Student: The target is a carboxypeptidase regulatory-like domain-containing protein from Pseudomonadota: MSHACRLLPRGFFAALALAASAHASAVGPDAAAPEVRFQHEIAYVSGGVGSDERDAMRAMARRFNVRLNVVSASTGEALSDVDVSVADDRGKLRLRVRTEGPLLYMRLPRGHYQITVAYRGAMQTVNVSAGAQPVDAVVRLRTEPGPDEWLLCQRGCPRAGARPTAR

The starting nanobody, numbered sequentially along its chain, is: EVQLLESGGGEVQPGGSLRLSCAASGFIFSLRVMHWYRQAPGKQREWVSTIDSDGIPWYASSVKGRFTISRDNAKNTLYLQMSSLRAEDTAVYYCAKITDSDDVDLQTYYWGQGTLVTVKP

Backbone model:
């Protein structure tokens, strides 16, 4: 059950409170902390949809040395369901994940990696060096096709997400 | 040849404690990430806890705060200290090491034979 509606207080002097007025049901929601998983000895966790998940991710961030945040380049909006592939400097694929929020935290062995991020036909590669110091990277993905990316097809359109990125 | 031998399972009342052990051989234990999984009757095997080669632990949300994973690299032994046990913790517990496959999509594991934990009122 998702964390529900906020209701802003009406106090004007310090209305700061962010609402946490929830009409909570008994479920503490599955907004419980995002779950750490493993691929080939690499720990990773993805999440950050909503403030509860963002707080949970922040609480565990120190355990991960490569931390991505994927956003739309045009709007700055957070993106989820993004395909991320991590290859080492020999080109070997070490991690392949579909994100569950805009954040993806990974604990990578020391070394150099190419991280490829793909979403709805847009693709971008960034290079990172993993080590003792954490790397925080914001990946700004162009998610809208440009004017020359889509041609009206006459025999069948490409599958969704197959169009190349524009710009 | 990788060998993993779990022990320490048994019957326990709710709220009780057990300590599981896994004796490992056939690989350099200190260099490998080690896992505990469990399988309740009629269910798929599920991840419980992991400890990496630096001793950093991770836990499934269902066990965090109740279970503690640890390792003794001098004895090639993995441990799971279980506390505040509940009926839903009843399962066969498996020690696991992932294989050395280069294919990230193929996650196969070496498993032990498992040790049964039964939590009964």
């Amino acid at each position: 059950m998702s964390h529900a509606c906020r209701l802003l207080p009406r106090g004007f002097f310090a209305a700061l409170a962010l609402a946490a007025s929830a009409h909570a049901s008994a479920v503490g929601p599955d907004a419980a902390a995002p779950e750490v998983r493993f691929q080939h000895e690499i720990a990773y966790v993805s999440g950050g949809v909503g403030s509860d998940e963002r707080d949970a991710m922040r609480a565990m961030a120190r355990r991960f040395n490569v931390r991505l945040n994927v956003v739309s380049a045009s709007t700055g909006e957070a993106l989820s369901d993004v395909d991320v592939s991590v290859a080492d400097d020999r080109g070997k694929l070490r991690l392949r994940v579909r994100t569950e929020g805009p954040l993806l935290y990974m604990r990578l062995p020391r070394g150099h990696y190419q991280i490829t991020v793909a979403y709805r036909g847009a693709m971008q590669t960034v290079n990172v060096s993993a080590g003792a110091q954490p790397v925080d990277a914001v990946v700004r993905l162009r998610t809208e096709p440009g004017p020359d990316e889509w041609l009206l097809c006459q025999r069948g359109c490409p599958r969704a997400g197959a169009r190349p990125t524009a710009r | 040849e990788v060998q993993l031998l779990e022990s320490g399972g048994g019957e326990v009342q709710p709220g009780g404690s057990l300590r599981l052990s896994c004796a490992a051989s056939g690989f350099i234990f200190s260099l490998r990430v080690m896992h505990w999984y469990r399988q309740a009757p009629g269910k798929q095997r599920e991840w419980v806890s992991t400890i990496d080669s630096d001793g950093i632990p991770w836990y499934a949300s269902s066990v965090k705060g109740r279970f503690t994973i640890s390792r003794d690299n001098a004895k090639n032994t993995l441990y799971l200290q279980m506390s505040s046990l509940r009926a839903e913790d009843t399962a066969v517990y498996y020690c696991a090491k992932i294989t050395d496959s280069d294919d990230v999509d193929l996650q196969t594991y070496y498993w032990g034979q498992g040790t049964l934990v039964t939590v009964k009122p």

Tutor: Every structure and binding effect we discuss is computed rather than measured.

Student: V33K changes the binder's CDR1, where Val33 has no assignable contacts because the starting design lacks a reliable pose. Does this variant bind more poorly, as my colleague thinks?

Tutor: Yes, that is the prediction. The pose remains uncertain, so contacts cannot explain why. The starting design stays the current lead.

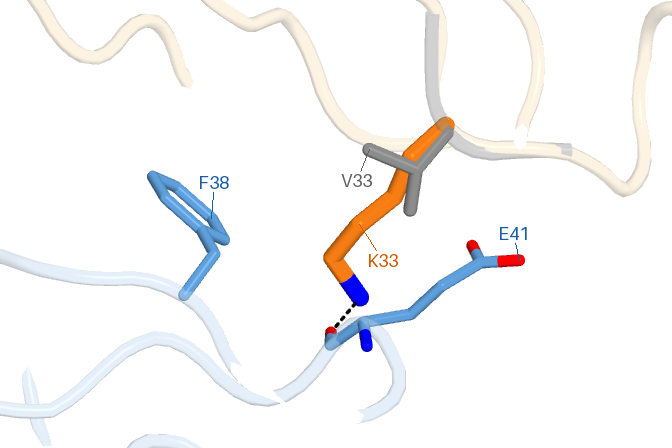
V33K near target Phe38 and Glu41, with the old side chain gray, the new one orange and target residues blue. Each close-up shows one of several predicted models, with close polar atoms joined by dashes; the discussion ignores those that don't recur across predictions.

Student: Does binding survive T50V and D52E in CDR2, with D103T in CDR3? The old residues' contacts are equally uncertain.

Tutor: No, predicted binding weakens. With three changes and no dependable pose, none can be singled out.

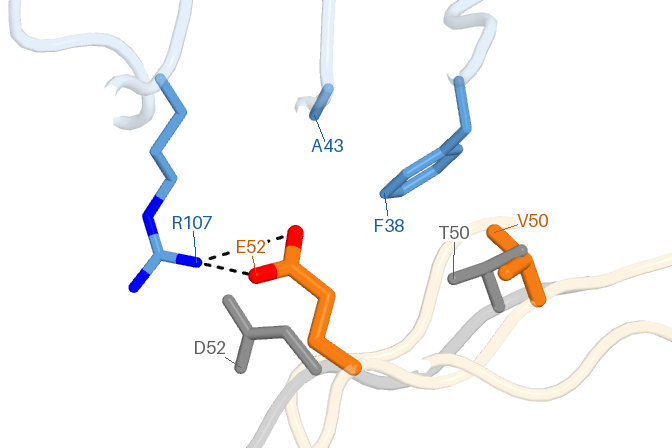
D52E and T50V near target Phe38, Ala43 and Arg107.

Student: Would D52W alone, at that still unplaced CDR2 aspartate, count as affinity-maturing?

Tutor: No, it erodes predicted affinity. Tryptophan adds bulk and removes a charge, but without a settled pose the cause is unclear.

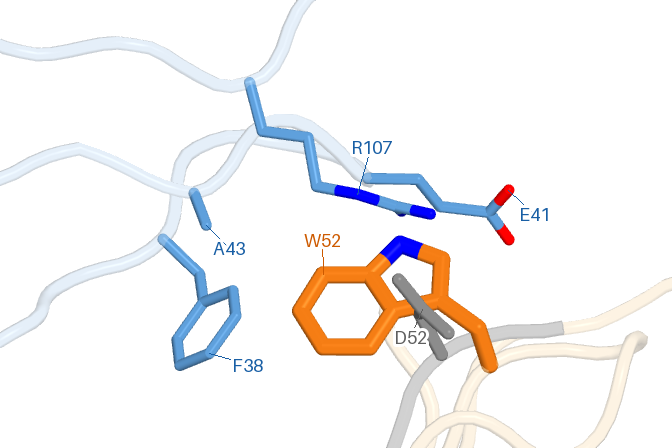
D52W near target Phe38, Glu41, Ala43 and Arg107.

Student: Back at the binder's Val33, sort V33L into a bin: stronger binder, weaker binder or no change.

Tutor: Stronger binder, as modelled, and it becomes the current lead. A credible pose appears, with Leu33 resting against target Phe38 and Glu41 and making a backbone hydrogen bond to Glu41. Leucine probably supplies nonpolar reach that valine lacks, without lysine's charge.

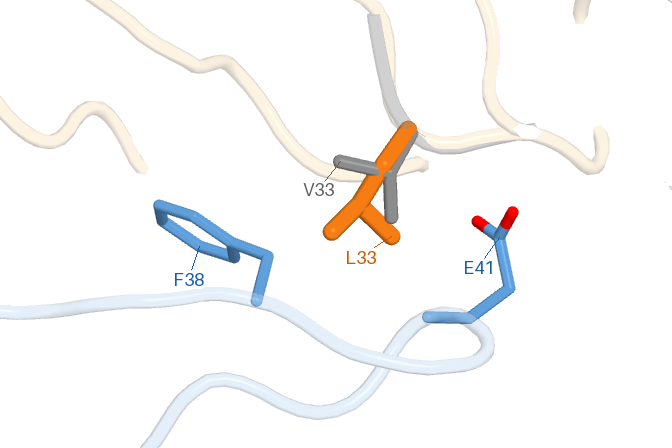
V33L beside target Phe38 and Glu41.

Student: In this lead, Thr50 of CDR2 also lies against target Phe38. Is T50V bad news for binding?

Tutor: Yes, predicted binding falls sharply, and the pose becomes unreliable. Valine is about threonine's size but replaces its hydroxyl with a methyl. That suggests the hydroxyl matters, though the contacts do not show how.

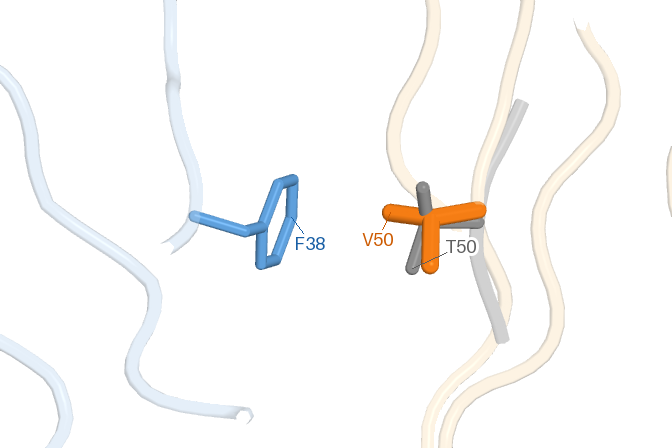
T50V beside target Phe38.

Student: Arg32 in CDR1 forms a salt bridge with target Glu41. My colleague expects R32Y to bind more poorly than the current lead. Is that so?

Tutor: Yes, the prediction agrees. Tyrosine only grazes Glu41, and a neutral ring presumably cannot replace the attraction between opposite charges.

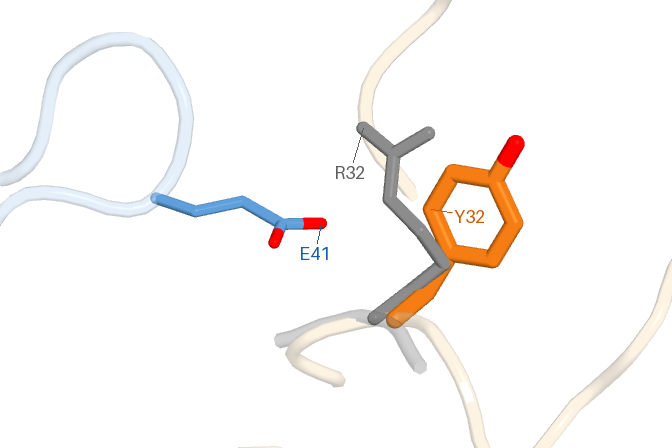
R32Y beside target Glu41.

Student: Asp103 in CDR3 just brushes target His40. Does binding come through D103Y intact?

Tutor: No, it is predicted to weaken. Tyr103 finds no lasting partner, and the binder shifts on the target. The aspartate may help shape the loop, since its faint contact hardly explains the loss.

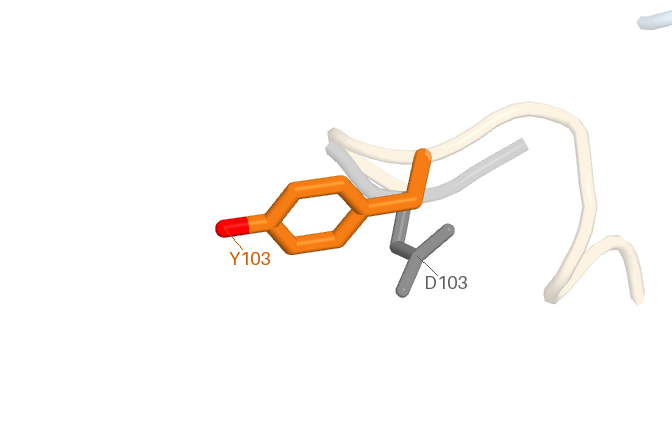
D103Y, with no target residue close enough to draw.

Student: Would R32Q, another change to the arginine that pairs with target Glu41, mature affinity?

Tutor: No, computed affinity drops steeply, and no trustworthy pose remains. Glutamine can form hydrogen bonds but is uncharged. Both neutral replacements lose ground, which points to a need for the positive charge.

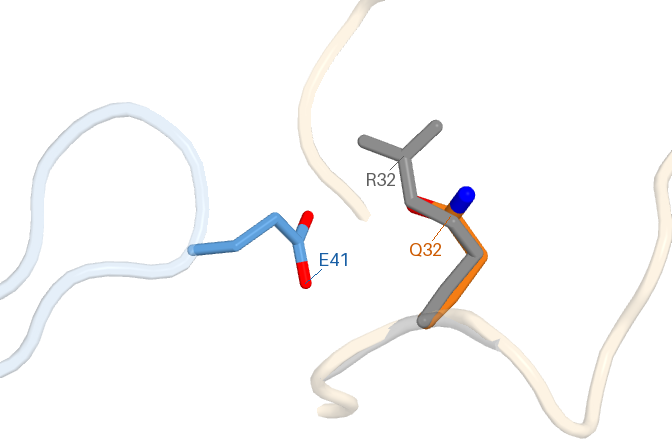
R32Q near target Glu41.

Student: Leu106 in CDR3 has no consistent contact with the target. Where does L106Y belong: stronger, weaker or no change?

Tutor: Essentially no change in predicted binding. The pose moves, but tyrosine finds no regular partner either, which may explain the tolerance. The current lead still carries only V33L.

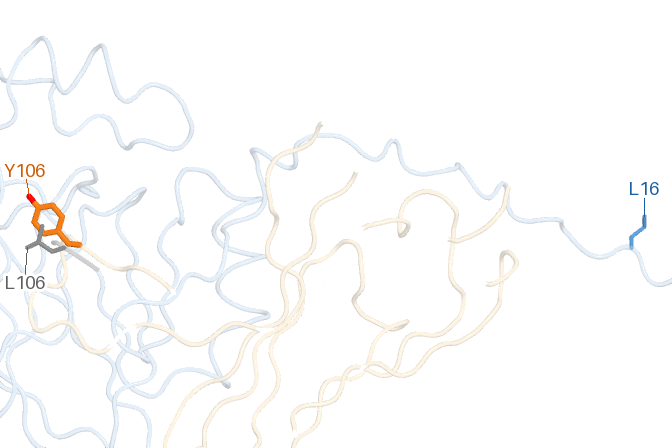
L106Y with target Leu16.

Student: Pro57 in CDR2 makes a backbone hydrogen bond to target Arg63. Is P57T bad news?

Tutor: No, it is very good news: predicted binding improves greatly, and this becomes the current lead. Thr57 keeps the backbone bond and adds another hydrogen bond to Arg63, something proline's side chain cannot offer.

Elsewhere, binder Trp47 now meets target Val36, binder Ile56 leans on Arg63, and binder Asp54 forms a salt bridge with target Arg107. Some contacts go: binder Trp58 leaves target Phe38, while target His40 loses a backbone bond from binder Ser101 and packing from binder Val104. The gain probably reflects both the new hydroxyl and a resettled interface.

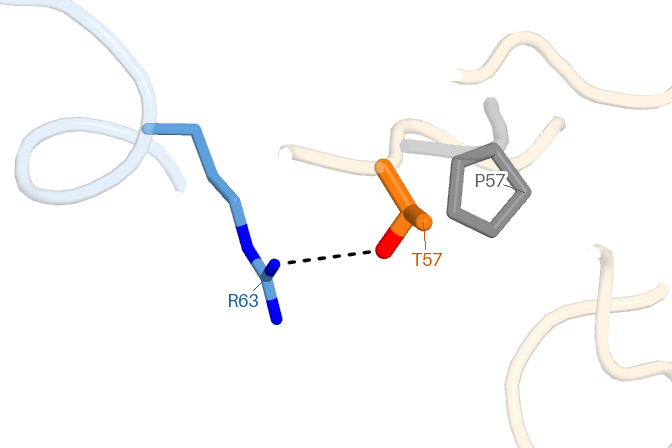
P57T beside target Arg63.

Student: In CDR2, Asp52 now pairs with target Arg107, and Trp58 nestles among target Val36, Ala43, Arg63, Phe64 and Arg107. In CDR3, Asp105 pairs with target Arg96. Is my colleague right that D52A, W58F and D105L together bind more poorly?

Tutor: Yes, far more poorly by prediction. Both salt bridges vanish: Ala52 scarcely reaches Arg107, and Leu105 merely rests against Arg96. Phe58 gains target Phe38 but loses Arg107. Binder Thr57 also drops a hydrogen bond to Arg63, although binder Val104 gains packing against target Gln39 and His40. Lost charge pairing is a plausible cause, but the three effects cannot be separated.

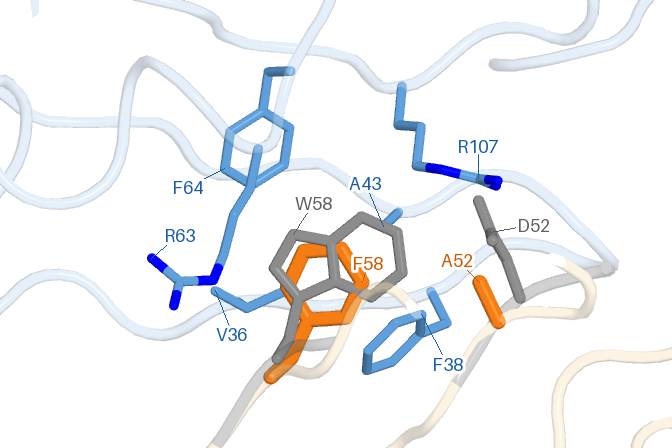
W58F and D52A among target Val36, Phe38, Ala43, Arg63, Phe64 and Arg107.

Student: Leu31 in CDR1 makes only glancing contact with target Glu41. Does binding survive L31D?

Tutor: Yes, it is predicted to stay about the same. Aspartate also just skims Glu41, so this position seems too peripheral for the charge to matter much. The change is not carried forward.

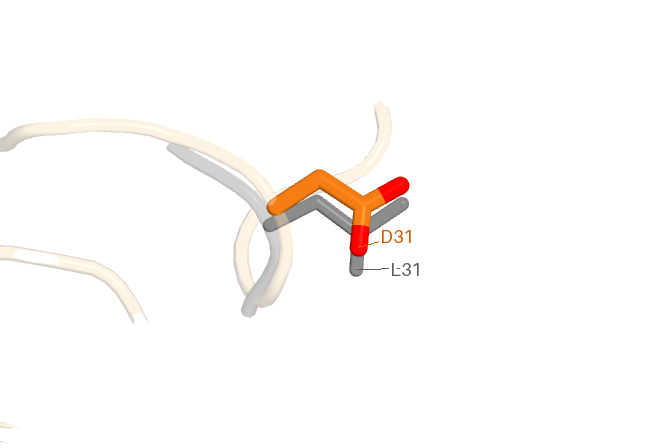
L31D, with no target residue near enough to show.

Student: Would W58D be affinity-maturing? It replaces the CDR2 tryptophan spanning target Val36, Ala43, Arg63, Phe64 and Arg107.

Tutor: No, it severely erodes predicted affinity, and the binder can no longer be placed with confidence. Despite the nearby arginines, a small charged group probably cannot replace a broad ring over those nonpolar surfaces.

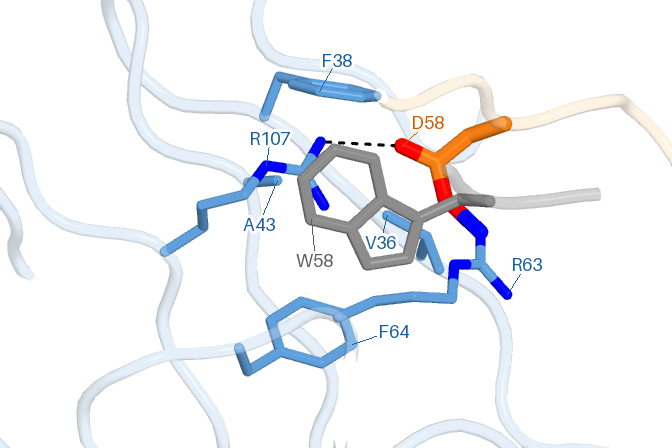
W58D with target Val36, Phe38, Ala43, Arg63, Phe64 and Arg107.

Student: W58Y puts a different aromatic on that same patch. Stronger binder, weaker binder or no change?

Tutor: Weaker binder, as computed. Like phenylalanine, tyrosine keeps most of the patch and gains target Phe38 but loses Arg107. Binder Trp47 also leaves Val36, binder Thr57 loses a hydrogen bond to Arg63, and binder Thr99 loses its backbone bond to target His40. A smaller ring seems to do only part of tryptophan's job.

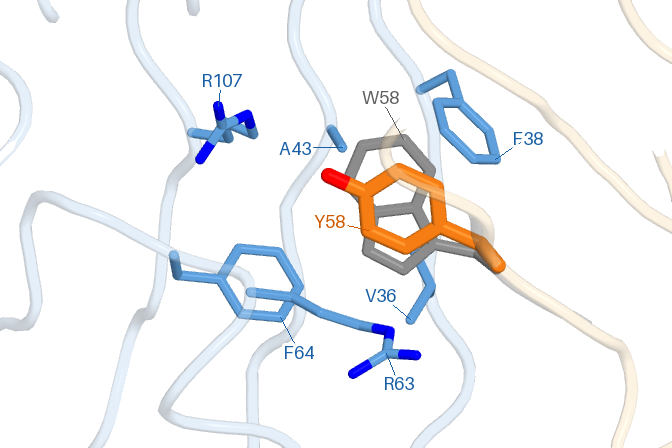
W58Y among target Val36, Phe38, Ala43, Arg63, Phe64 and Arg107.

Student: In CDR3, Thr99, Val104 and Leu106 each make a backbone hydrogen bond to target His40 in the current lead. Val104 also lies along target Leu93, Arg94, Leu95 and Arg96. Is combining T99E, V104I and L106V bad news?

Tutor: No, it is good news for predicted binding, and all three enter the current lead. Ile104 keeps valine's contacts and adds target Gln39, while Glu99 and Val106 only brush His40. Binder Trp58 also regains target Phe38. Isoleucine's extra carbon may fill the site better, but no variant isolates that change.

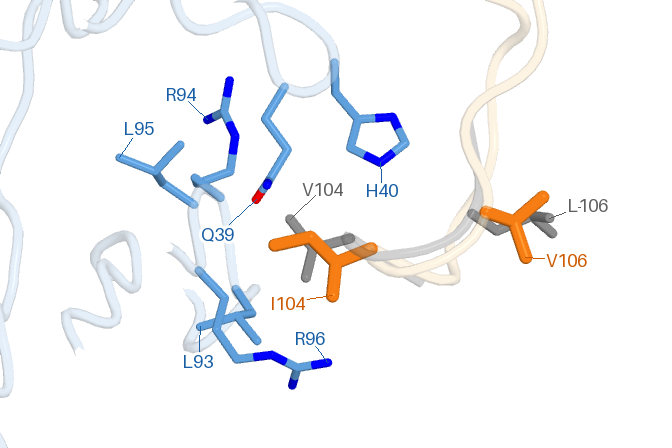
V104I and L106V near target Gln39, His40, Leu93, Arg94, Leu95 and Arg96.

Student: Asp52 in CDR2 still has its salt bridge to target Arg107. My colleague thinks D52Q binds more poorly than the current lead. Do you agree?

Tutor: Yes, weaker binding is expected, so aspartate stays. Gln52 hydrogen-bonds to Arg107 and the backbone of target Glu41, and binder Trp47 gains target Glu35. However, Arg63 loses packing from binder Ile56 and a hydrogen bond from binder Thr57, and binder Trp58 leaves Arg107. Neutral hydrogen bonds apparently do not make up for the charge pair and the contacts around it.

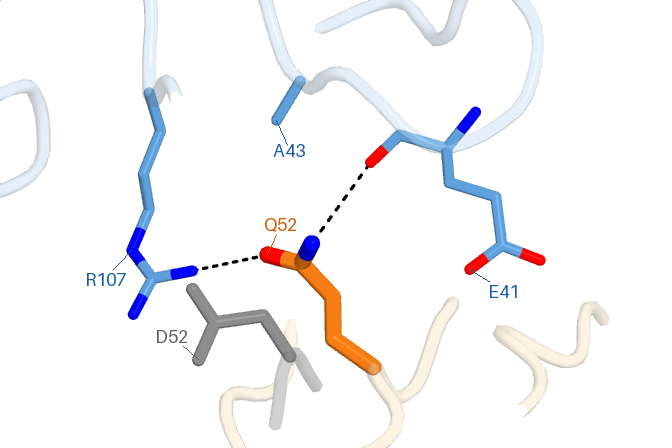
D52Q near target Glu41, Ala43 and Arg107.

Student: Which design comes out best overall?

Tutor: The one carrying V33L, P57T, T99E, V104I and L106V. It is predicted to bind far better than the start, with a confidently modelled interface: EVQLLESGGGEVQPGGSLRLSCAASGFIFSLRLMHWYRQAPGKQREWVSTIDSDGITWYASSVKGRFTISRDNAKNTLYLQMSSLRAEDTAVYYCAKIEDSDDIDVQTYYWGQGTLVTVKP

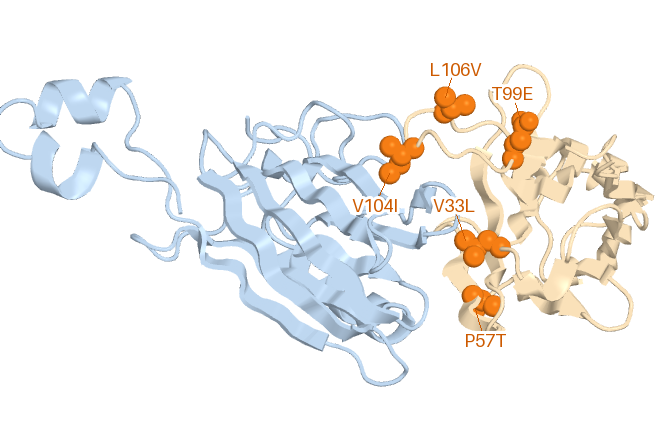
The whole final complex, with the target pale blue, the binder pale orange and side chains that differ from the start as orange spheres.

Student: What does this target want from a binder?

Tutor: The predictions favor close packing around target Phe38, supplied by binder Leu33, His35, Thr50, Trp58 and framework Trp47. Among the residues tried, leucine suits position 33, threonine suits 50, and tryptophan suits 58, where it covers a broad patch including target Val36, Phe64 and Arg107.

They also favor complementary charges: binder Arg32 against target Glu41, binder Asp52 and Asp54 against target Arg107, and binder Asp105 against target Arg96. Single changes support the pairings at 32 and 52, while the others rest mainly on modelled contacts. At binder position 57, threonine offers a hydrogen bond to target Arg63.

In CDR3, the favored design sets a branched nonpolar residue, Ile104, against target Gln39 and Leu93 through Arg96. Binder Ile98 rests on target His40, and binder Gln107 hydrogen-bonds to the target backbone at Phe38 and His40. Binder positions 31 and 106 look more tolerant.

The predictions argue against neutralizing the binder's Arg32 or Asp52, shrinking Trp58, or placing lysine at 33, valine at 50, proline at 57 or tyrosine at 103.